Swapping side chains on a nanobody against the toxin RelE

RelE is a bacterial toxin that cuts messenger RNA on the ribosome. The binder here is a nanobody, a single antibody domain that reaches its target mainly through three loops, CDR1 to CDR3. Residues in both proteins are numbered sequentially along the chains shown.

Target, RelE: MNRIFIELPPFRRYLDDLQEGDDLLKEIQEALLEDPELGDVIPGTGGLRKMRHKGKGKGKSGGYRITYLHRPDVEKVYLIVLYAKNEQENLSEGEKRVLKHLVETLKSEGRRS
Starting nanobody: DVQLVESGGGSVQAGGSLRLSCAASGRTIGNYIMAWFRQAPGKEREFVVAIYDPSSLTSYADSVKGRFTISVDNAKDTVYLQMNSLKPEDTAVYYCAALRLHGPAGDPLLYWGLGTQVTVSS

Predicted starting complex, target first:
């Protein structure tokens, strides 16, 4: 199976600030290789998904949230946002609208390559 | 928190060009998705363009593709919108927006500027 992971800058920036970010990235990639539709679709975003991942060494209330887009037609997974569980609540309608247009752009780029 | 101030609006004839600026203060814009929206009288605010990474990723509304170009000067914390081949239907108040994709619970993730008027006459 030939699947390409593309890390967008918010995901990469957050990952680079973590002590064991490379190990976390590998764990996320392995989970998504096994099931790229593991995360639930976020309504109103054109297909963004959110998943949870308990990183190595996190306590009972710890863990990470990942926002990503799966493009099965081109075998790509875009890793968009990574954050700790307690840093984000629900997205506002304005925030969803911006992300929907990002999703539309990512879908268009995949078709042309 | 970030404050956004738009400038560069004005009146032009159809076919003309304008360049909008959005100056950010309080935080560096490199940590945000920067976007432009517009609102014509009696209409809902609509998406125009977003830029996430000046080197790799932009998203344009179909109605402006090929005519509008977004760019960023990180040293000045300023976003630009170059608008060419303007049409009367581009007439609107243009708003700059900044979105941080995560942050402390309870803090706003989306910030708006006050807007700048663009008027394109026939």
């Amino acid at each position: 199976m030939n699947r390409i992971f593309i890390e967008l800058p918010p995901f990469r920036r957050y990952l680079d600030d973590l002590q064991e970010g490379d190990d976390l990235l590998k764990e996320i990639q392995e989970a998504l290789l096994e099931d790229p539709e593991l995360g639930d679709v976020i309504p109103g975003t054109g297909g963004l998904r959110k998943m949870r991942h308990k990183g190595k060494g996190k306590g009972k209330s710890g863990g990470y949230r990942i926002t990503y887009l799966h493009r099965p037609d081109v075998e790509k997974v875009y890793l968009i946002v990574l954050y700790a569980k307690n840093e984000q609540e629900n997205l506002s309608e304005g925030e969803k609208r911006v992300l929907k247009h990002l999703v539309e752009t990512l879908k268009s780029e995949g078709r042309r390559s | 928190d970030v404050q956004l101030v738009e400038s560069g609006g004005g009146s032009v004839q159809a076919g003309g060009s304008l360049r909008l600026s959005c100056a950010a203060s309080g935080r560096t814009i490199g940590n945000y998705i920067m976007a432009w929206f517009r609102q014509a009288p009696g209409k809902e605010r609509e998406f125009v363009v977003a830029i996430y990474d000046p080197s790799s990723l932009t998203s344009y509304a179909d109605s402006v593709k090929g005519r509008f170009t977004i760019s960023v000067d990180n040293a000045k914390d300023t976003v630009y919108l170059q608008m060419n081949s303007l049409k009367p239907e581009d007439t609107a108040v243009y708003y700059c927006a900044a979105l941080r994709l995560h942050g402390p619970a309870g803090d706003p993730l989306l910030y708006w500027g006050l807007g700048t008027q663009v008027t394109v006459s026939s």

Everything below is computed, not measured: a structure prediction model supplies the poses, and its view of the interface, rather than any assay, decides how each variant fares.

In the starting pose, the binder's CDR2 lies over target residues Leu8, Pro9 and Pro10 and reaches a helix carrying His101, Thr105 and Leu106. Its CDR3 covers Glu95 and Val98, then runs across to Pro10, Val81 and Tyr83. Framework residues Phe37 and Phe47 rest on the target's Val98 and His101, and Asn31 in CDR1 hydrogen-bonds to the target's Arg13. Each variant makes one replacement in the best design so far, the incumbent.

1. Problem: Binder Leu101 sits in the middle of CDR3. Does a much larger aromatic side chain help, as in Leu101→Trp? Solution: Predicted affinity is essentially unchanged, and the starting design stays the incumbent. Leu101 packs against the target's Pro10, Val81 and Leu99. Trp101 keeps the first two and exchanges Leu99 for Ile80 and Leu102. One greasy surface replaces another, which probably explains the tie.

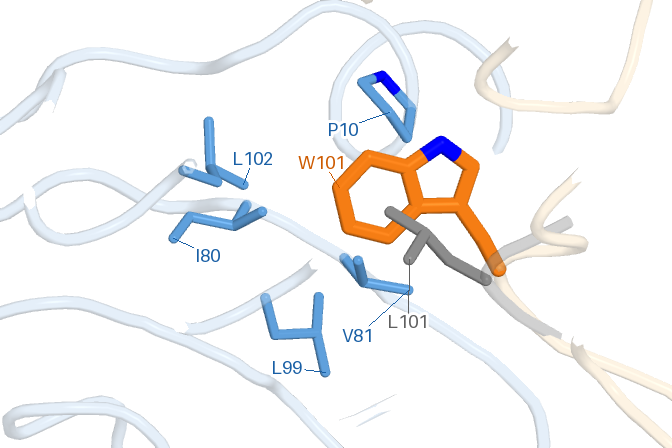
Leu101→Trp, with the old side chain in gray, the new one in orange and target residues Pro10, Ile80, Val81, Leu99 and Leu102 in blue. Dashes in these pictures mark polar contacts in a single prediction; some don't hold up in repeat predictions, and the text doesn't count them.

2. Problem: Tyr52 in CDR2 has both a ring and a hydroxyl. What happens if it becomes a plain aliphatic residue, Tyr52→Leu? Solution: The variant is predicted to bind about as well as the incumbent, which stays in place. Tyr52 packs on the target's Leu8, Pro9 and Pro10; Leu52 holds Leu8 and Pro10 and picks up Leu102 instead of Pro9. Asn31 loses its hydrogen bond to Arg13. The new side chain is still nonpolar, which likely preserves most of the fit.

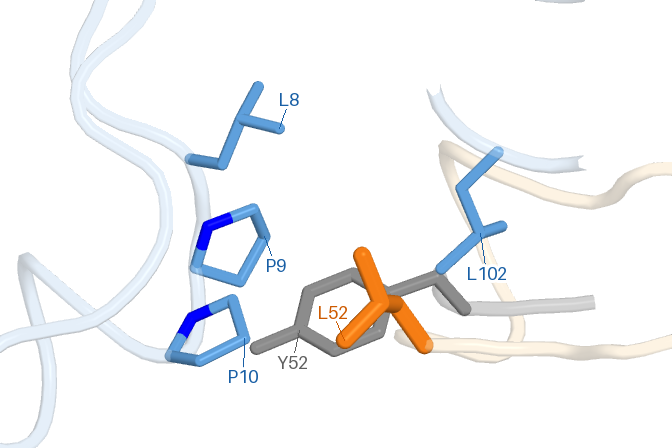
Tyr52→Leu beside target residues Leu8, Pro9, Pro10 and Leu102.

3. Problem: Next door in CDR2 is Asp53, small and negatively charged. How does the large, aromatic Asp53→Trp compare? Solution: This variant is predicted to bind more tightly, and it becomes the new incumbent. Asp53 touches only the target's Pro9, whereas Trp53 covers Pro9, Pro10, Ile80 and Leu102. The backbone of Asp107 also gains a hydrogen bond to Gln88, while Ser59 stops packing on Thr105 and His102 on Tyr14. A broad nonpolar side chain probably suits this nonpolar patch better than a charged one.

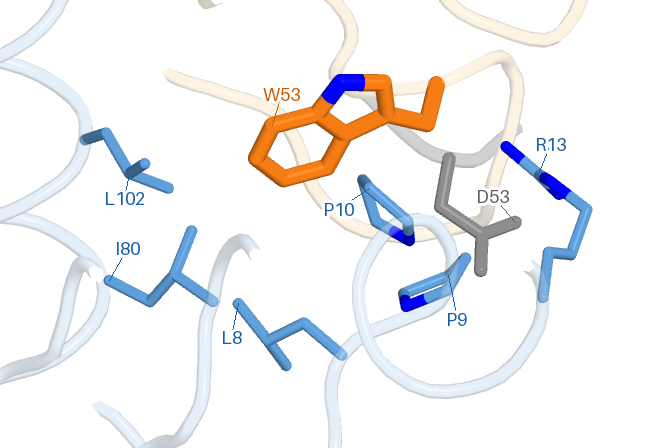
Asp53→Trp, with the old binder laid onto the new pose, near target residues Leu8, Pro9, Pro10, Arg13, Ile80 and Leu102.

4. Problem: With Trp53 in place, can its neighbor become rigid and compact, as in Tyr52→Pro? Solution: Predicted affinity falls sharply, and the incumbent stands. In the Trp53 design, Tyr52 packs on the target's Leu102 and its side chain hydrogen-bonds to that residue's backbone. Pro52 cannot be placed with confidence. Proline's side chain has no hydrogen-bonding group, so at least that bond is likely to be missed.

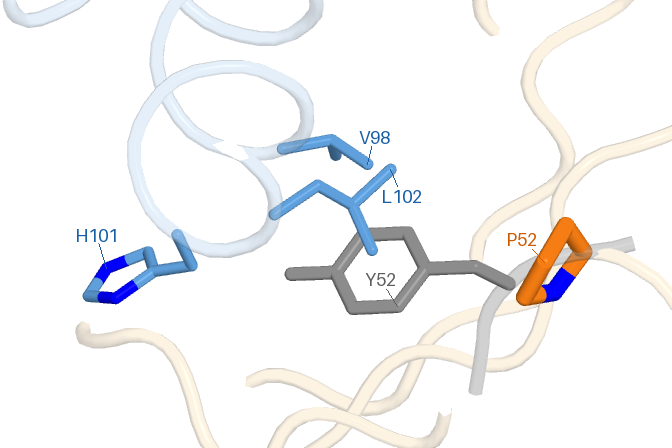
Tyr52→Pro, with target residues Val98, His101 and Leu102.

5. Problem: Ser59, at the far end of CDR2, is small and polar. Would a greasy replacement, Ser59→Leu, do better? Solution: No; the variant is expected to bind far more weakly, and the incumbent is kept. Ser59 hydrogen-bonds to the target's Thr105 and to the backbone of His101, and also packs on His101. The model gives no trustworthy position for Leu59. A leucine side chain cannot hydrogen-bond, which plausibly accounts for much of the drop.

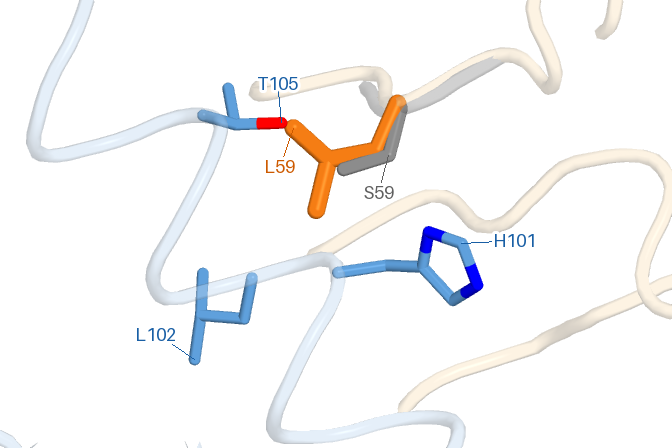
Ser59→Leu, with the variant laid onto the earlier design's pose, near target residues His101, Leu102 and Thr105.

6. Problem: If position 59 needs polarity, is a long, positively charged side chain acceptable, as in Ser59→Arg? Solution: The replacement is expected to reduce affinity, so the incumbent remains. Arg59 forms a salt bridge with the target's Glu104 and packs on Glu104 and Thr105, but both of serine's hydrogen bonds go. Tyr52 now bonds to the backbone of His101 and packs on Thr105, and Trp53 reaches Leu8. Against that, Leu57 leaves Leu102, and the backbones of Gly103 and Asp107 lose their hydrogen bonds to Gln88. Arginine's bulk may be what disturbs this arrangement.

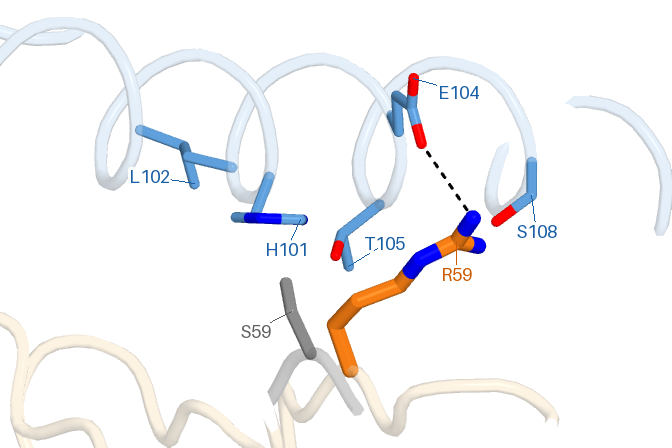
Ser59→Arg, with target residues His101, Leu102, Glu104, Thr105 and Ser108.

7. Problem: Leu109 lies late in CDR3, near polar target residues. Does matching them with Leu109→Asn pay off? Solution: There is no real change in predicted affinity, and the incumbent holds its place. Leu109 packs on the target's Gln88 and Glu89; Asn109 makes only slight contact with Gln88, Asn90 and Glu95. Backbone hydrogen bonds from Asp107 to Gln88 and from Leu110 to Glu95 disappear, while Trp53 gains Leu8. The contacts alone would suggest a loss, so they do not explain the tie.

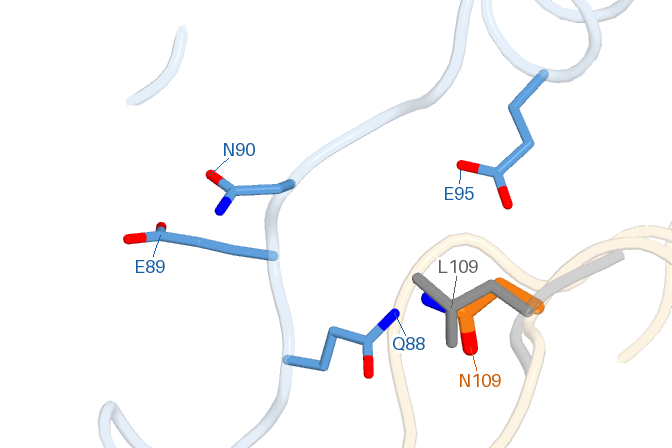
Leu109→Asn, beside target residues Gln88, Glu89, Asn90 and Glu95.

8. Problem: Back at position 52, can a flexible polar side chain stand in for tyrosine, as in Tyr52→Gln? Solution: The variant is predicted to bind much more weakly, and the incumbent is retained. Gln52 packs on the target's Pro10 but gives up both the packing on Leu102 and the hydrogen bond to its backbone. Trp53 also loses Pro10, Ile80 and Leu102, and a new hydrogen bond from the backbone of Thr58 to Thr105 does not make up for it. Polarity without an aromatic ring seems insufficient here.

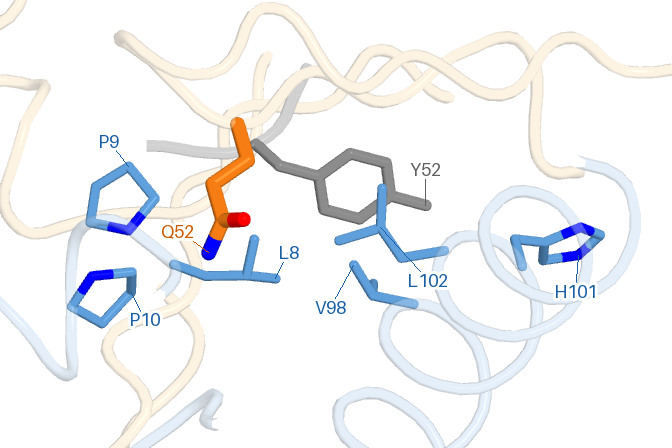
Tyr52→Gln, with target residues Leu8, Pro9, Pro10, Val98, His101 and Leu102.

9. Problem: His102 in CDR3 is an aromatic residue with polar character. Is tyrosine an equal substitute, His102→Tyr? Solution: Yes, near enough: predicted affinity hardly moves, and the incumbent stays. His102 packs on the target's Val81, Tyr83 and Glu87 and hydrogen-bonds to Glu87. Tyr102 keeps all three packing contacts but not the bond, while Trp53 adds contact with Leu8. Keeping an aromatic ring probably matters more than keeping that one bond.

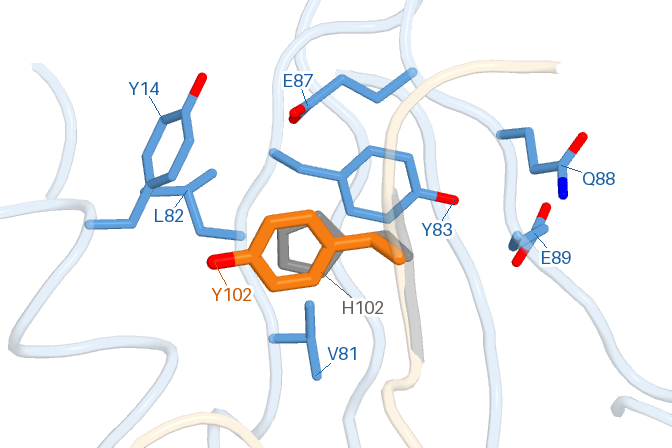
His102→Tyr, near target residues Tyr14, Val81, Leu82, Tyr83, Glu87, Gln88 and Glu89.

10. Problem: The target's Glu87 is negatively charged. Does a positive charge opposite it, His102→Lys, improve matters? Solution: Predicted affinity decreases, and the incumbent is unchanged. Lys102 still packs on Val81 and Tyr83, but contact with Glu87 is gone and no salt bridge forms in the model. Trp53 again gains Leu8. Losing the aromatic ring is a likely cause, consistent with tyrosine's even showing at this position.

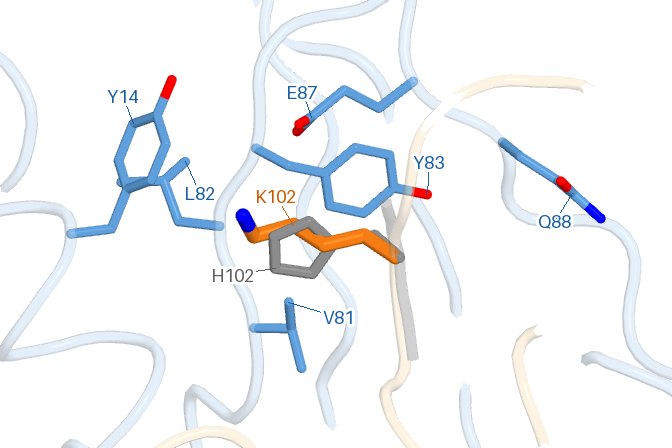
His102→Lys, with target residues Tyr14, Val81, Leu82, Tyr83, Glu87 and Gln88.

11. Problem: Leu99, near the start of CDR3, has both an acidic and a greasy neighbor on the target. Which one should the binder answer, and does Leu99→Lys work? Solution: The replacement is expected to cut affinity severely, leaving the incumbent in place. Leu99 packs on the target's Glu95 and Val98, while Lys99 has no reliable placement. A charged side chain is a poor match for Val98, and the model shows no dependable salt bridge with Glu95 to compensate.

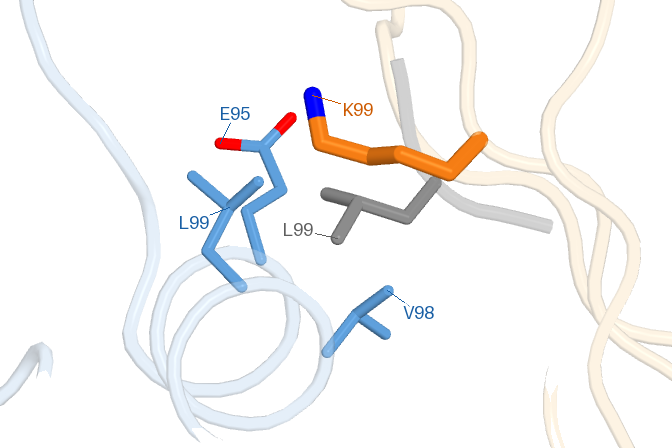
Leu99→Lys, beside target residues Glu95, Val98 and Leu99.

12. Problem: Position 101 accepted tryptophan in the starting design. Does it also accept a small polar residue, Leu101→Asn? Solution: It does not; predicted affinity drops steeply, and the incumbent carries on. Leu101 packs on the target's Val81 and Leu99, and Asn101 cannot be positioned confidently. Both target residues are nonpolar, so a polar amide probably serves them badly, whereas tryptophan remained greasy.

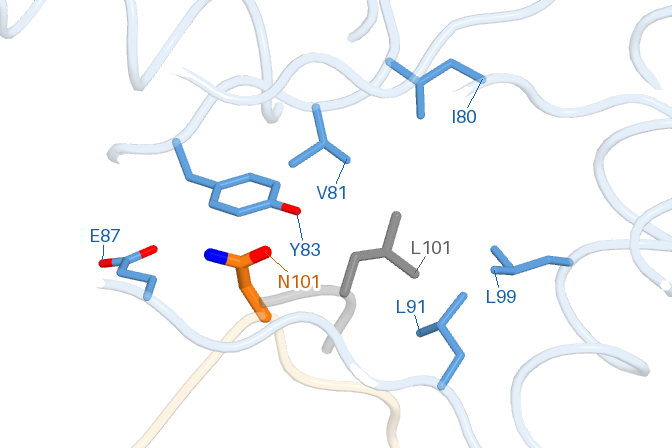
Leu101→Asn, with the variant laid onto the earlier design's pose, near target residues Ile80, Val81, Tyr83, Glu87, Leu91 and Leu99.

13. Problem: What does a short, negatively charged side chain do at position 52, in Tyr52→Asp? Solution: This variant is predicted to bind far more weakly, and the incumbent survives. Tyrosine's packing on the target's Leu102 and its hydrogen bond to the Leu102 backbone have no confident replacement in the model. A small charged group likely cannot cover the leucine as an aromatic ring does.

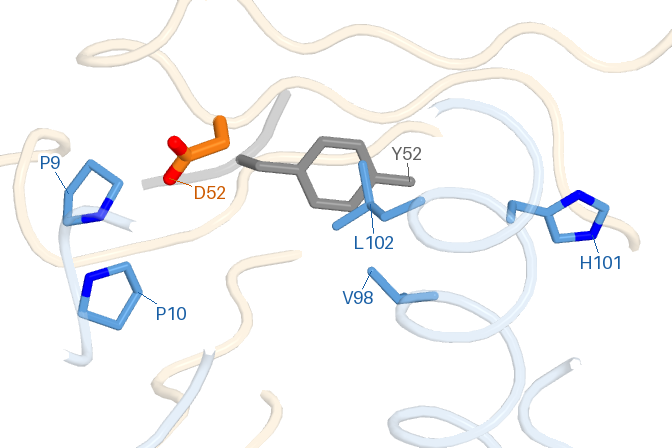
Tyr52→Asp, with target residues Pro9, Pro10, Val98, His101 and Leu102.

14. Problem: Position 99 reacted badly to charge. How does it take a larger, aromatic but still nonpolar side chain, Leu99→Phe? Solution: The replacement is expected to enhance affinity, and this variant becomes the incumbent. Phe99 packs on the same target residues as Leu99, Glu95 and Val98, and the backbone of Leu110 even loses its hydrogen bond to Glu95. The list of contacts therefore does not account for the gain; a bigger nonpolar surface over Val98 is a reasonable guess.

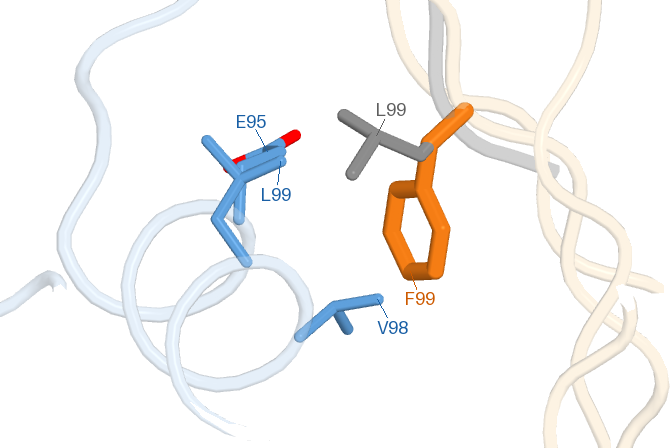
Leu99→Phe, near target residues Glu95, Val98 and Leu99.

15. Problem: Leu57 sits in CDR2, facing the target's helix. Can it carry a negative charge, as in Leu57→Glu? Solution: Predicted affinity collapses, and the Phe99 design remains the incumbent. Leu57 packs on the target's Leu102 and Leu106, but Glu57 has no clear position in the model. Placing a charge against two leucines is probably unfavorable.

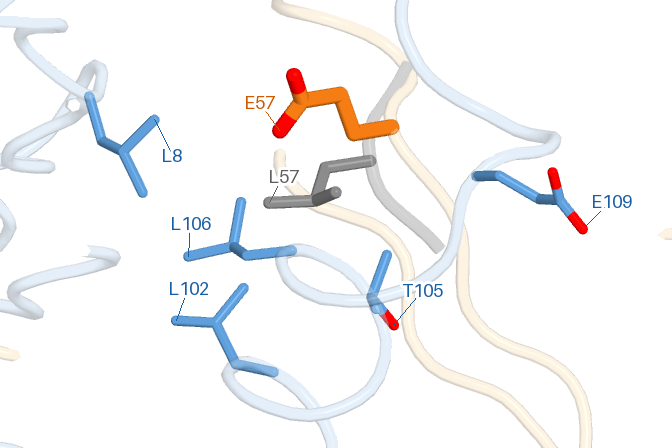
Leu57→Glu, with target residues Leu8, Leu102, Thr105, Leu106 and Glu109.

16. Problem: Leu110, at the end of CDR3, is greasy but has polar surroundings. What does the smaller, hydroxyl-bearing Leu110→Thr do? Solution: It is predicted to bind much more tightly, and it takes over as the incumbent. Leu110 packs only on the target's Glu95, while Thr110 hydrogen-bonds to Asn90 and Ser92. Elsewhere, Phe47 gains packing on Val98, Tyr52 a hydrogen bond to the Val98 backbone, and Phe99 contact with Gly94. A small polar side chain likely suits this polar stretch better than leucine.

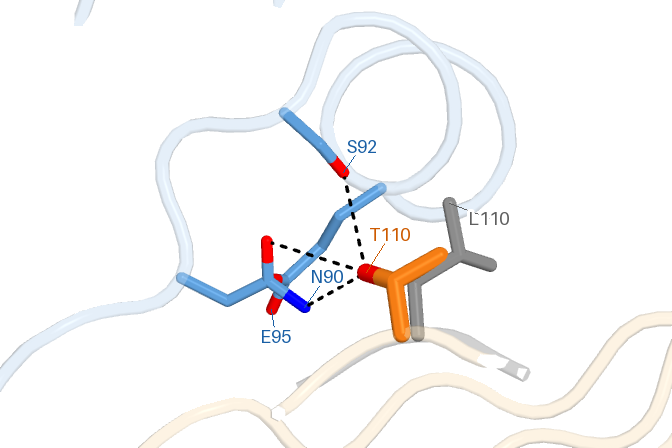
Leu110→Thr, beside target residues Asn90, Ser92 and Glu95.

The overall best design is therefore the one carrying Asp53→Trp, Leu99→Phe and Leu110→Thr, with a predicted affinity far above that of the starting nanobody.

Final design: DVQLVESGGGSVQAGGSLRLSCAASGRTIGNYIMAWFRQAPGKEREFVVAIYWPSSLTSYADSVKGRFTISVDNAKDTVYLQMNSLKPEDTAVYYCAAFRLHGPAGDPLTYWGLGTQVTVSS

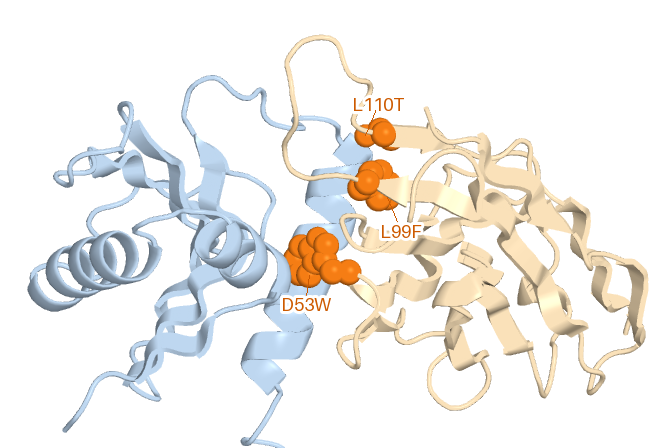
The whole final complex, with the target in pale blue, the binder in pale orange and the side chains that differ from the start shown as orange spheres.

What does this target want from a binder? The predictions favor greasy side chains over its nonpolar patch. Trp53 covers Pro10, Ile80 and Leu102, Phe99 covers Val98, and Leu101 and Leu57 cover nearby leucines and Val81. Charge fared badly at 57 and 99, and a polar amide did at 101, where tryptophan merely tied with leucine.

Position 52 favors tyrosine once Trp53 is present: proline, glutamine and aspartate all fell far behind. Leucine tied there, but only in the starting design, so its standing beside Trp53 is unknown. Position 102 favors an aromatic ring, histidine or tyrosine, over lysine.

Around the edge, small polar groups are favored where they can hydrogen-bond: Ser59 to His101 and Thr105, and Thr110 to Asn90 and Ser92. Both a greasy and a bulky charged replacement hurt at 59, even though the latter made a salt bridge. Position 109 appears tolerant, with leucine and asparagine level. Asn31, Phe37 and Phe47 also touch the target but were never varied, so their importance remains open.